The binder covers a largely nonpolar surface of a bacterial glutathione S-transferase, where helices and loops present methionine, phenylalanine and proline side chains among scattered charges. It is a 65-residue minibinder that meets this surface with two helices. All structures and binding effects described here, however reasonable they seem, are computed rather than measured.

Target sequence: MAIVLYHHPFSRAANTVWMLEEVGVEYELKFVDIMAGDQKKEEVTKLNPMGKLPLLVDGDTVVTESAAIGLYLADRYASGRLAPKLDDAARGTYFRWSLFAPSVIEPGSMAKAGNWEFRAGSAGWGNYDDMIATMESAISGRDFVLGKEFSMADVIFGGTIAYMLDFKMLEPRPSFTGYAKRVKARPAYAKSEARNKAVMDERGLKMPGA

Starting binder: RKLTDEERLEVDLIFYILRQEFFKEVLKIAAENGEDDNEDFIMVAMWFFKYLYEEVIEELEEALS

The predicted pose of the binder on its target:
């Protein structure tokens, strides 16, 4: 029975297609028209009260949160290949960078962009300059966050950096742009881009200004 | 001809700076019209800016041909 991903190509679920292509499982895309607000309707909210994509269904298992989906898929379908095995000490670093993206990069970037008032010492995402330095340190002297081996942590962490660079939300530095180029060189990335484009073409979705 | 890595980085940095100013105005317009929670409005602005960037790259590379 195929995995079902509730999907829209203009949502975070677009990166989940890359996760699925990396692990190499059969999957189906179930279109959710976020422009019509369908993510807030019962079909989605009965499975995810947040009314957000991505939402993945694997038999009786429902997984939400982009990073959780990546960690679930790698452990279940690519253990030892995209996820260090349970007894591998590399799992510490793997979890660190997998969780850093949604827990620090996203809220820290939003706080900076929105000029939020908060106490950096109390907030889990800390201050912006420390966040940027930490992001750069994760990849300095390395091809990927675990070293020479690509992992699901690079799909999660690298996908966030690539997205922010694409939308000019992150200051382009040679370290970040070089890393984004390396993770986008994955054959599965190209397959995911083609799959997302196919949904856009099928649904008649056009970029503004096109 | 294709931009070199250095040329591309310079353009990317310029567009990073321009995005900050562009989105100040987008968010101001959204707030003034009660649309600051309108995902469609903000998403349209984000994708328009990305498209504009891509068009500028294409025009620069054609001019360098």
């Amino acid at each position: 029975m195929a995995i079902v991903l509730y999907h829209h190509p203009f949502s975070r679920a677009a990166n989940t297609v890359w996760m699925l292509e990396e692990v190499g499982v059969e999957y189906e895309l179930k279109f959710v028209d976020i422009m019509a607000g369908d993510q807030k309707k019962e079909e989605v909210t009965k499975l995810n009260p947040m009314g957000k994509l991505p939402l993945l269904v694997d038999g009786d298992t429902v997984v939400t949160e982009s990073a959780a989906i990546g960690l679930y898929l790698a452990d279940r379908y690519a253990s030892g290949r995209l996820a260090p095995k349970l007894d591998d000490a590399a799992r510490g670093t793997y979890f660190r960078w997998s969780l850093f993206a949604p827990s620090v990069i996203e809220p820290g970037s939003m706080a900076k962009a929105g000029n939020w008032e908060f106490r950096a010492g109390s907030a889990g995402w800390g201050n912006y300059d420390d966040m940027i330095a930490t992001m750069e340190s994760a990849i300095s002297g390395r091809d990927f966050v675990l070293g020479k081996e690509f992992s699901m942590a690079d799909v999660i962490f690298g996908g966030t950096i690539a997205y922010m660079l694409d939308f000019k939300m992150l200051e382009p530095r040679p370290s970040f742009t070089g890393y984004a180029k390396r993770v986008k060189a994955r054959p599965a990335y190209a397959k995911s881009e083609a799959r997302n484009k196919a949904v856009m073409d099928e649904r008649g979705l056009k970029m503004p200004g096109a | 001809r294709k931009l070199t890595d250095e040329e591309r980085l310079e353009v990317d940095l310029i567009f990073y700076i321009l995005r900050q100013e562009f989105f100040k105005e987008v968010l101001k317009i959204a707030a003034e019209n009660g649309e600051d929670d309108n995902e469609d409005f903000i998403m349209v602005a984000m994708w328009f800016f990305k498209y504009l960037y891509e068009e500028v790259i294409e025009e620069l590379e054609e001019a360098l041909s």

Each round edits the parent, meaning the best design so far, and is judged against it.

## Round 1: position 40

D40A is predicted to be advantageous and is kept. In helix 2, Asp40 rests against target Met35, whereas alanine only grazes it in this model. The benefit probably comes from removing a charge beside a nonpolar side chain, and from alanine's preference for helices.

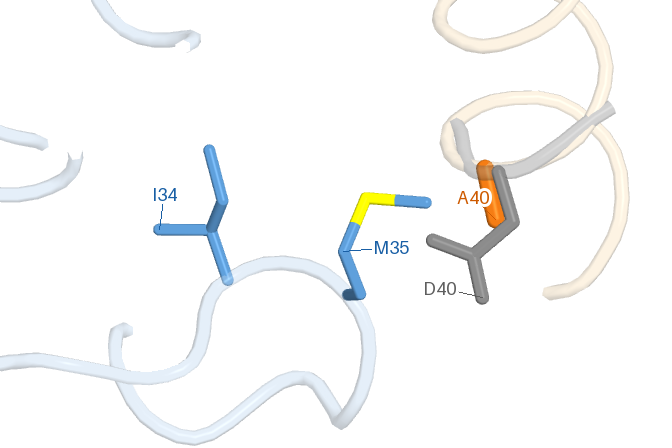
D40A beside target Ile34 and Met35, with the old side chain in gray, the new one in orange and target residues in blue. The close-ups each come from a single predicted structure, whose polar contacts are dashed; the text follows the consensus of the predictions, so the two can differ.

## Round 2: positions 46 and 48

With M46E+F48E, predicted affinity is higher, and both edits enter the parent. In helix 2, position 46 keeps target Phe167 and exchanges Tyr163 for Met169, while position 48 stays against target Pro208. Binder Glu39 gains a hydrogen bond to target Gln39. Glutamate's methylene groups may preserve enough packing, but neither edit can be credited separately.

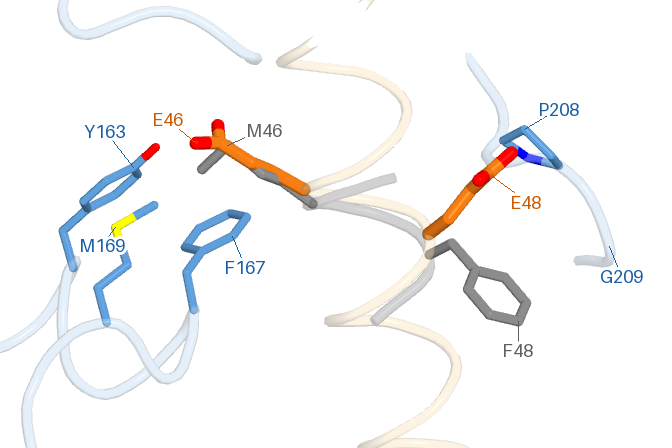
M46E+F48E with target Tyr163, Phe167, Met169 and Pro208.

## Round 3: positions 9 and 13

L9A+L13F is expected to reduce affinity, so the parent stands. In helix 1, Leu9 lies against target Pro172 and Pro174, while alanine makes no steady contact. Phe13 merely retains leucine's partners, target Glu171 and Pro172. Lost nonpolar cover over the prolines is a likely cost, although binder Glu39 also loses a salt bridge to target Lys52.

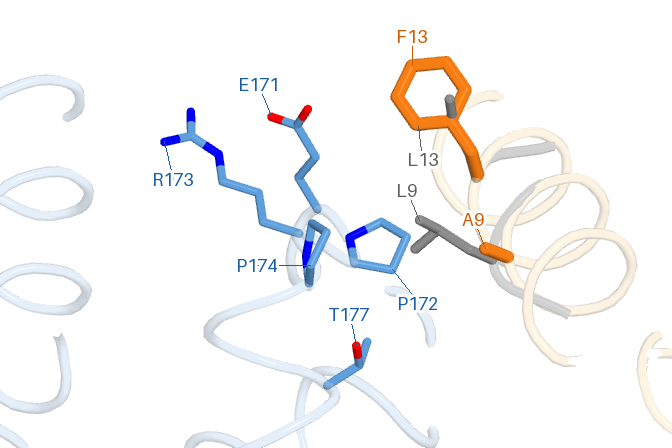
L9A+L13F near target Glu171, Pro172 and Pro174.

## Round 4: positions 16, 20 and 39

Y16E+Q20S+E39R is predicted to be severely damaging and is discarded. In the parent, Tyr16 spans the target loop from Met169 to Pro172, Gln20 brushes target Lys168, and Glu39 pairs with target Gln39 and Lys52. Removing the ring and reversing a charge could both hurt, but the variant cannot be placed reliably, so its contacts are unknown.

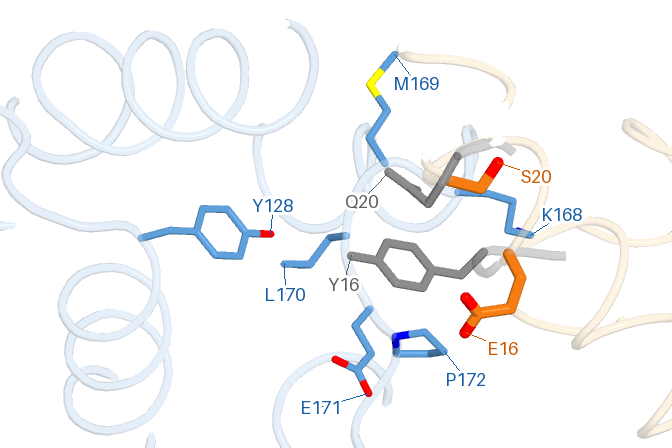
Y16E+Q20S laid onto the parent's pose, near target Tyr128 and Lys168 to Pro172.

## Round 5: positions 51 and 53

For Y51W+Y53Q, predicted binding is weaker, and neither helix 2 edit is kept. Tyr51 touches target Met207, and tryptophan adds Phe10, Lys206 and Pro208. Gln53 stays against target Lys168. The wider contacts do not explain the result, though glutamine may cover the lysine's hydrocarbon chain less well than a ring.

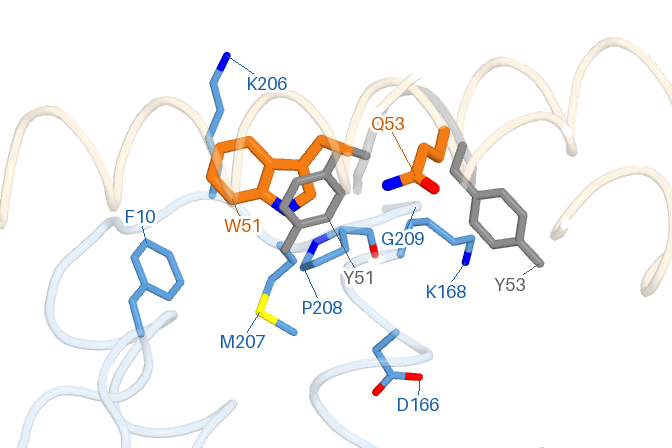
Y51W+Y53Q with target Phe10, Lys168 and Lys206 to Gly209.

## Round 6: positions 16 and 43

Y16L+M43E is expected to reduce affinity sharply and is dropped. Leu16 retains target Met169 to Glu171 but misses Pro172. In helix 2, Met43 sits among target Phe10, Ile34 and Met35, while glutamate gives up the latter two and hydrogen-bonds to target Tyr163. Both edits shed nonpolar packing, which the new polar contact apparently cannot replace.

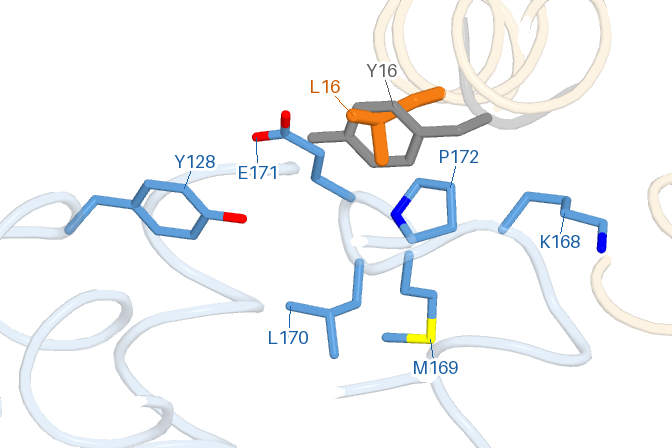
Y16L beside target Tyr128 and Lys168 to Pro172.

## Round 7: positions 40 and 46

After A40D+E46M, predicted affinity is lower, and the parent is unchanged. Both edits restore starting residues. Ala40 rests on target Met35 in the parent, whereas aspartate only skims Ile34 and Met35. Met46 holds target Phe167 but loses Met169. The result agrees with rounds 1 and 2 without separating the two positions.

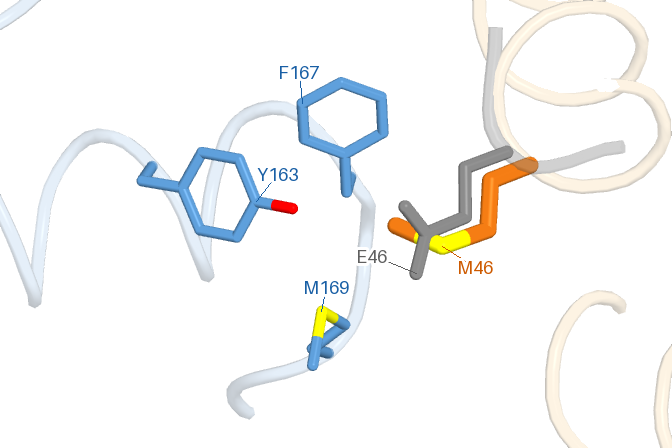
E46M with target Tyr163, Phe167 and Met169.

## Round 8: positions 13, 19 and 47

L13K+R19Q+W47Y is expected to enhance affinity, and the variant becomes the parent. Lys13 keeps target Pro172 but leaves Glu171. Gln19 retains target Lys168 and Met169 without arginine's hydrogen bond to the Phe167 backbone. Tyr47 preserves tryptophan's contacts with target Phe10, Phe167 and Met207 and adds Pro208.

Elsewhere, binder Tyr16 gains a hydrogen bond to target Lys112, and binder Phe23 reaches target Ala113. The smaller side chains at 19 and 47 may let the helices settle more favorably, though no edit is isolated.

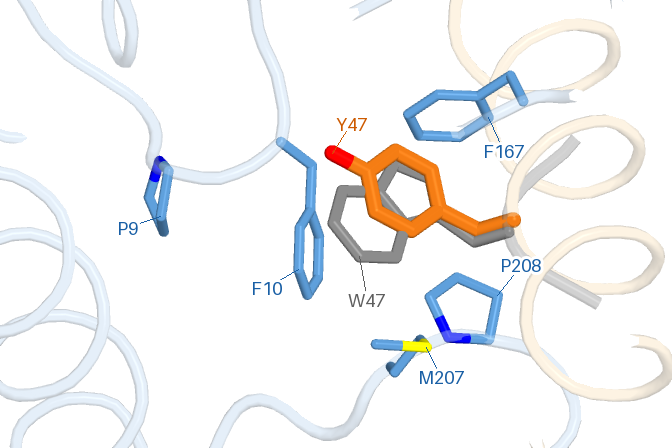
W47Y among target Pro9, Phe10, Phe167, Met207 and Pro208.

## Round 9: positions 23, 40 and 43

F23W+A40G+M43V is predicted to be damaging and is set aside. Trp23 meets target Ala113 just as phenylalanine does. Gly40 has only a faint touch on target Ile34 and Met35, and Val43 loses Ile34. Thinner packing may be responsible, and both glycine and valine favor helices less than the residues they replace.

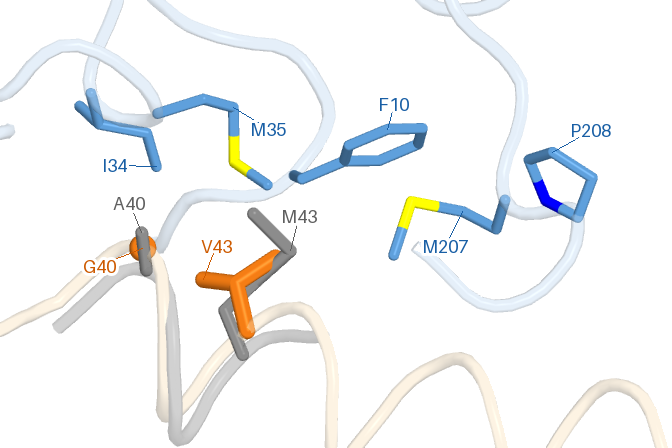
A40G+M43V with target Phe10, Ile34, Met35 and Met207.

## Round 10: positions 40 and 43

With A40G+M43V, predicted binding is weaker, so the parent remains. Gly40 again loosens from target Met35, and Val43 keeps target Phe10 and Met35 but not Ile34. The pair is thus unfavorable even without the tryptophan at binder position 23.

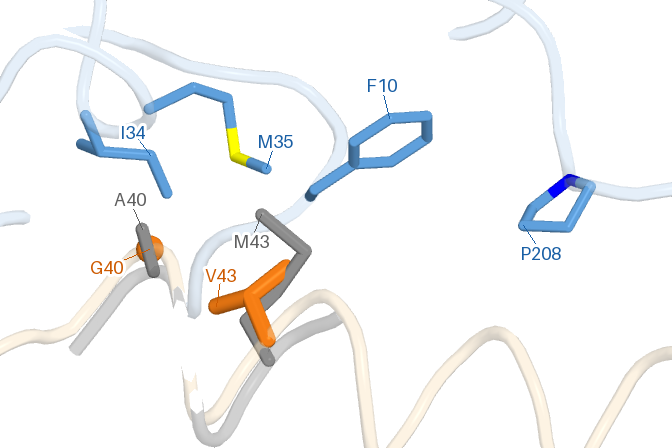
A40G+M43V near target Phe10, Ile34, Met35 and Pro208.

## Round 11: positions 9, 39 and 50

L9M+E39K+K50N gives much lower predicted affinity and is rejected. Met9 adds target Arg173 and Thr177 to leucine's proline contacts, and Asn50 stays on target Phe167. Lys39 touches target Ile34 but lacks glutamate's hydrogen bond to target Gln39. As in round 4, a positive charge may be unwelcome near target Lys52, though the other edits could contribute.

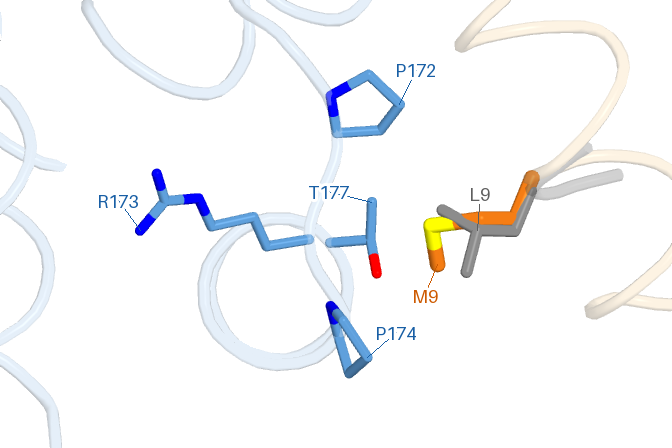
L9M beside target Pro172, Arg173, Pro174 and Thr177.

## Round 12: position 40

A40G alone is expected to reduce affinity and is not adopted. Packing against target Met35 fades to a light touch, and binder Tyr16 loses its hydrogen bond to target Lys112. Alanine outperforms both glycine and aspartate here, plausibly because it combines a small nonpolar group with helix stability.

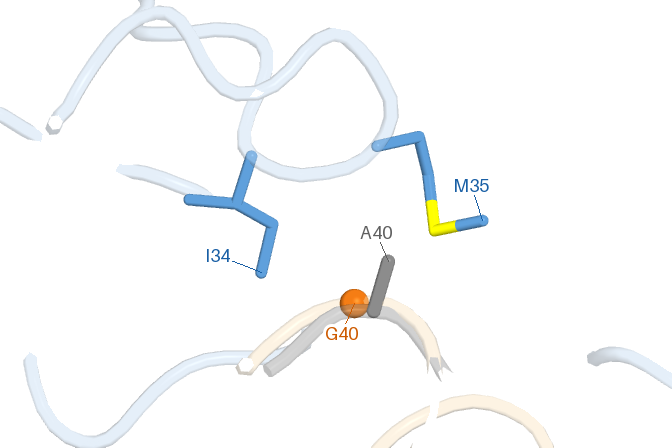
A40G next to target Ile34 and Met35.

## Round 13: position 17

For I17K, predicted affinity is lower, and isoleucine stays. Neither side chain at this helix 1 position steadily contacts the target, so direct interactions offer no explanation. Binder Phe23 and Val44 lose target Ala113 and Met35 respectively, which may reflect a shift in the binder's helices.

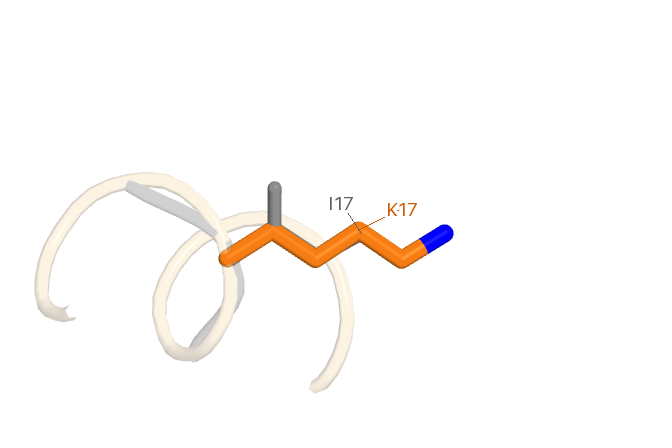
I17K, with no target residue close enough to be drawn.

## Round 14: positions 16 and 47

Y16I+Y47M is predicted to be highly damaging, and the parent is retained. Its Tyr16 covers target Met169 to Pro172 and hydrogen-bonds to Lys112, while its Tyr47 lies among target Phe10, Phe167, Met207 and Pro208. No trustworthy bound arrangement emerges for the variant. Aliphatic side chains probably cannot replace one or both rings.

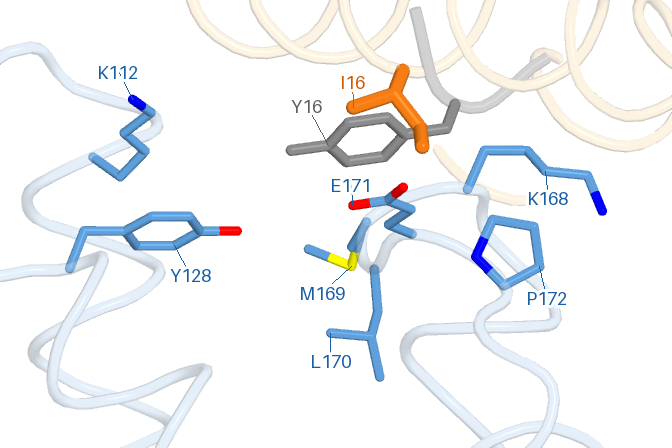
Y16I laid onto the parent's pose, near target Lys112 and Lys168 to Pro172.

## Round 15: positions 51 and 56

Y51G+V56T is predicted to be tolerated, with essentially no change, and is not carried forward. Tyr51 lies against target Met207, Gly209 and Ala210, whereas glycine just brushes Gly209. Binder position 56 has no steady target contact before or after. The ring at 51 therefore seems dispensable despite its contacts.

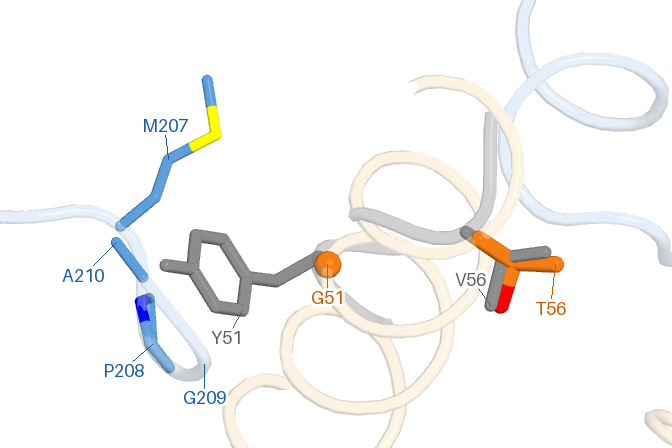
Y51G+V56T with target Met207 to Ala210.

## Round 16: positions 42 and 51

With I42F+Y51G, predicted binding is stronger, and both helix 2 edits are kept. Neither residue at 42 steadily touches the target, and Gly51 trades tyrosine's packing for glancing contact with target Pro208 and Gly209. Binder Glu39, Val44 and Tyr47 gain target Ile34, Met207 and Gly209 respectively, while binder Val44 and Glu48 leave target Pro208. Comparison with round 15 suggests an indirect role for Phe42, but it is never tested alone.

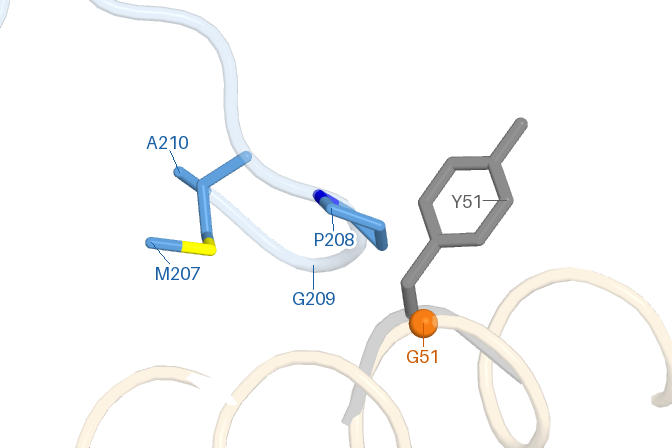
Y51G beside target Met207 to Ala210.

## What the predictions favor

The best design carries L13K+R19Q+D40A+I42F+M46E+W47Y+F48E+Y51G. Its predicted binding is far stronger than that of the starting binder, and its interface is modelled with confidence.

Final binder: RKLTDEERLEVDKIFYILQQEFFKEVLKIAAENGEDDNEAFFMVAEYEFKGLYEEVIEELEEALS

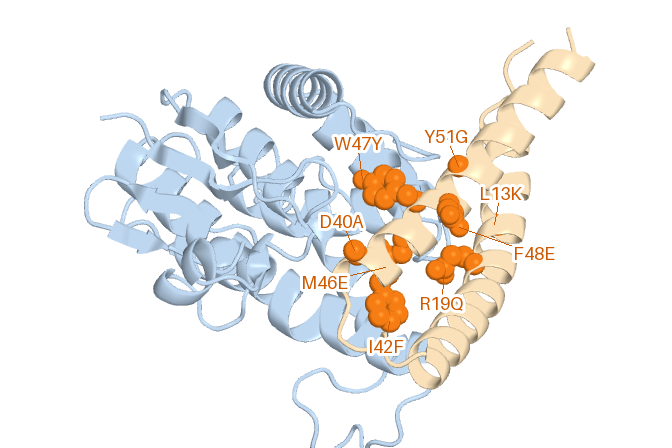
The final complex, with the target in pale blue, the binder in pale orange and side chains that differ from the start as orange spheres.

On helix 1, the predictions favor tyrosine at 16, lying along target Met169 to Glu171 and hydrogen-bonding to Lys112, and leucine at 9 over target Pro172 and Pro174. On helix 2, they favor an aromatic ring at 47 against target Phe10, Phe167 and Met207, a long nonpolar side chain at 43 reaching target Ile34, and alanine at 40 beside target Met35. Binder glutamates at 39 and 46 add hydrogen bonds to target Gln39 and Tyr163 respectively, while position 51 needs no large side chain.

The predictions argue against glycine or aspartate at binder position 40 and lysine at 17, each supported by a single-edit comparison. They also disfavor shortening the side chains at 9 and 43 and, most strongly, replacing Tyr16 or placing a positive charge at 39, although these lessons rest on combined edits.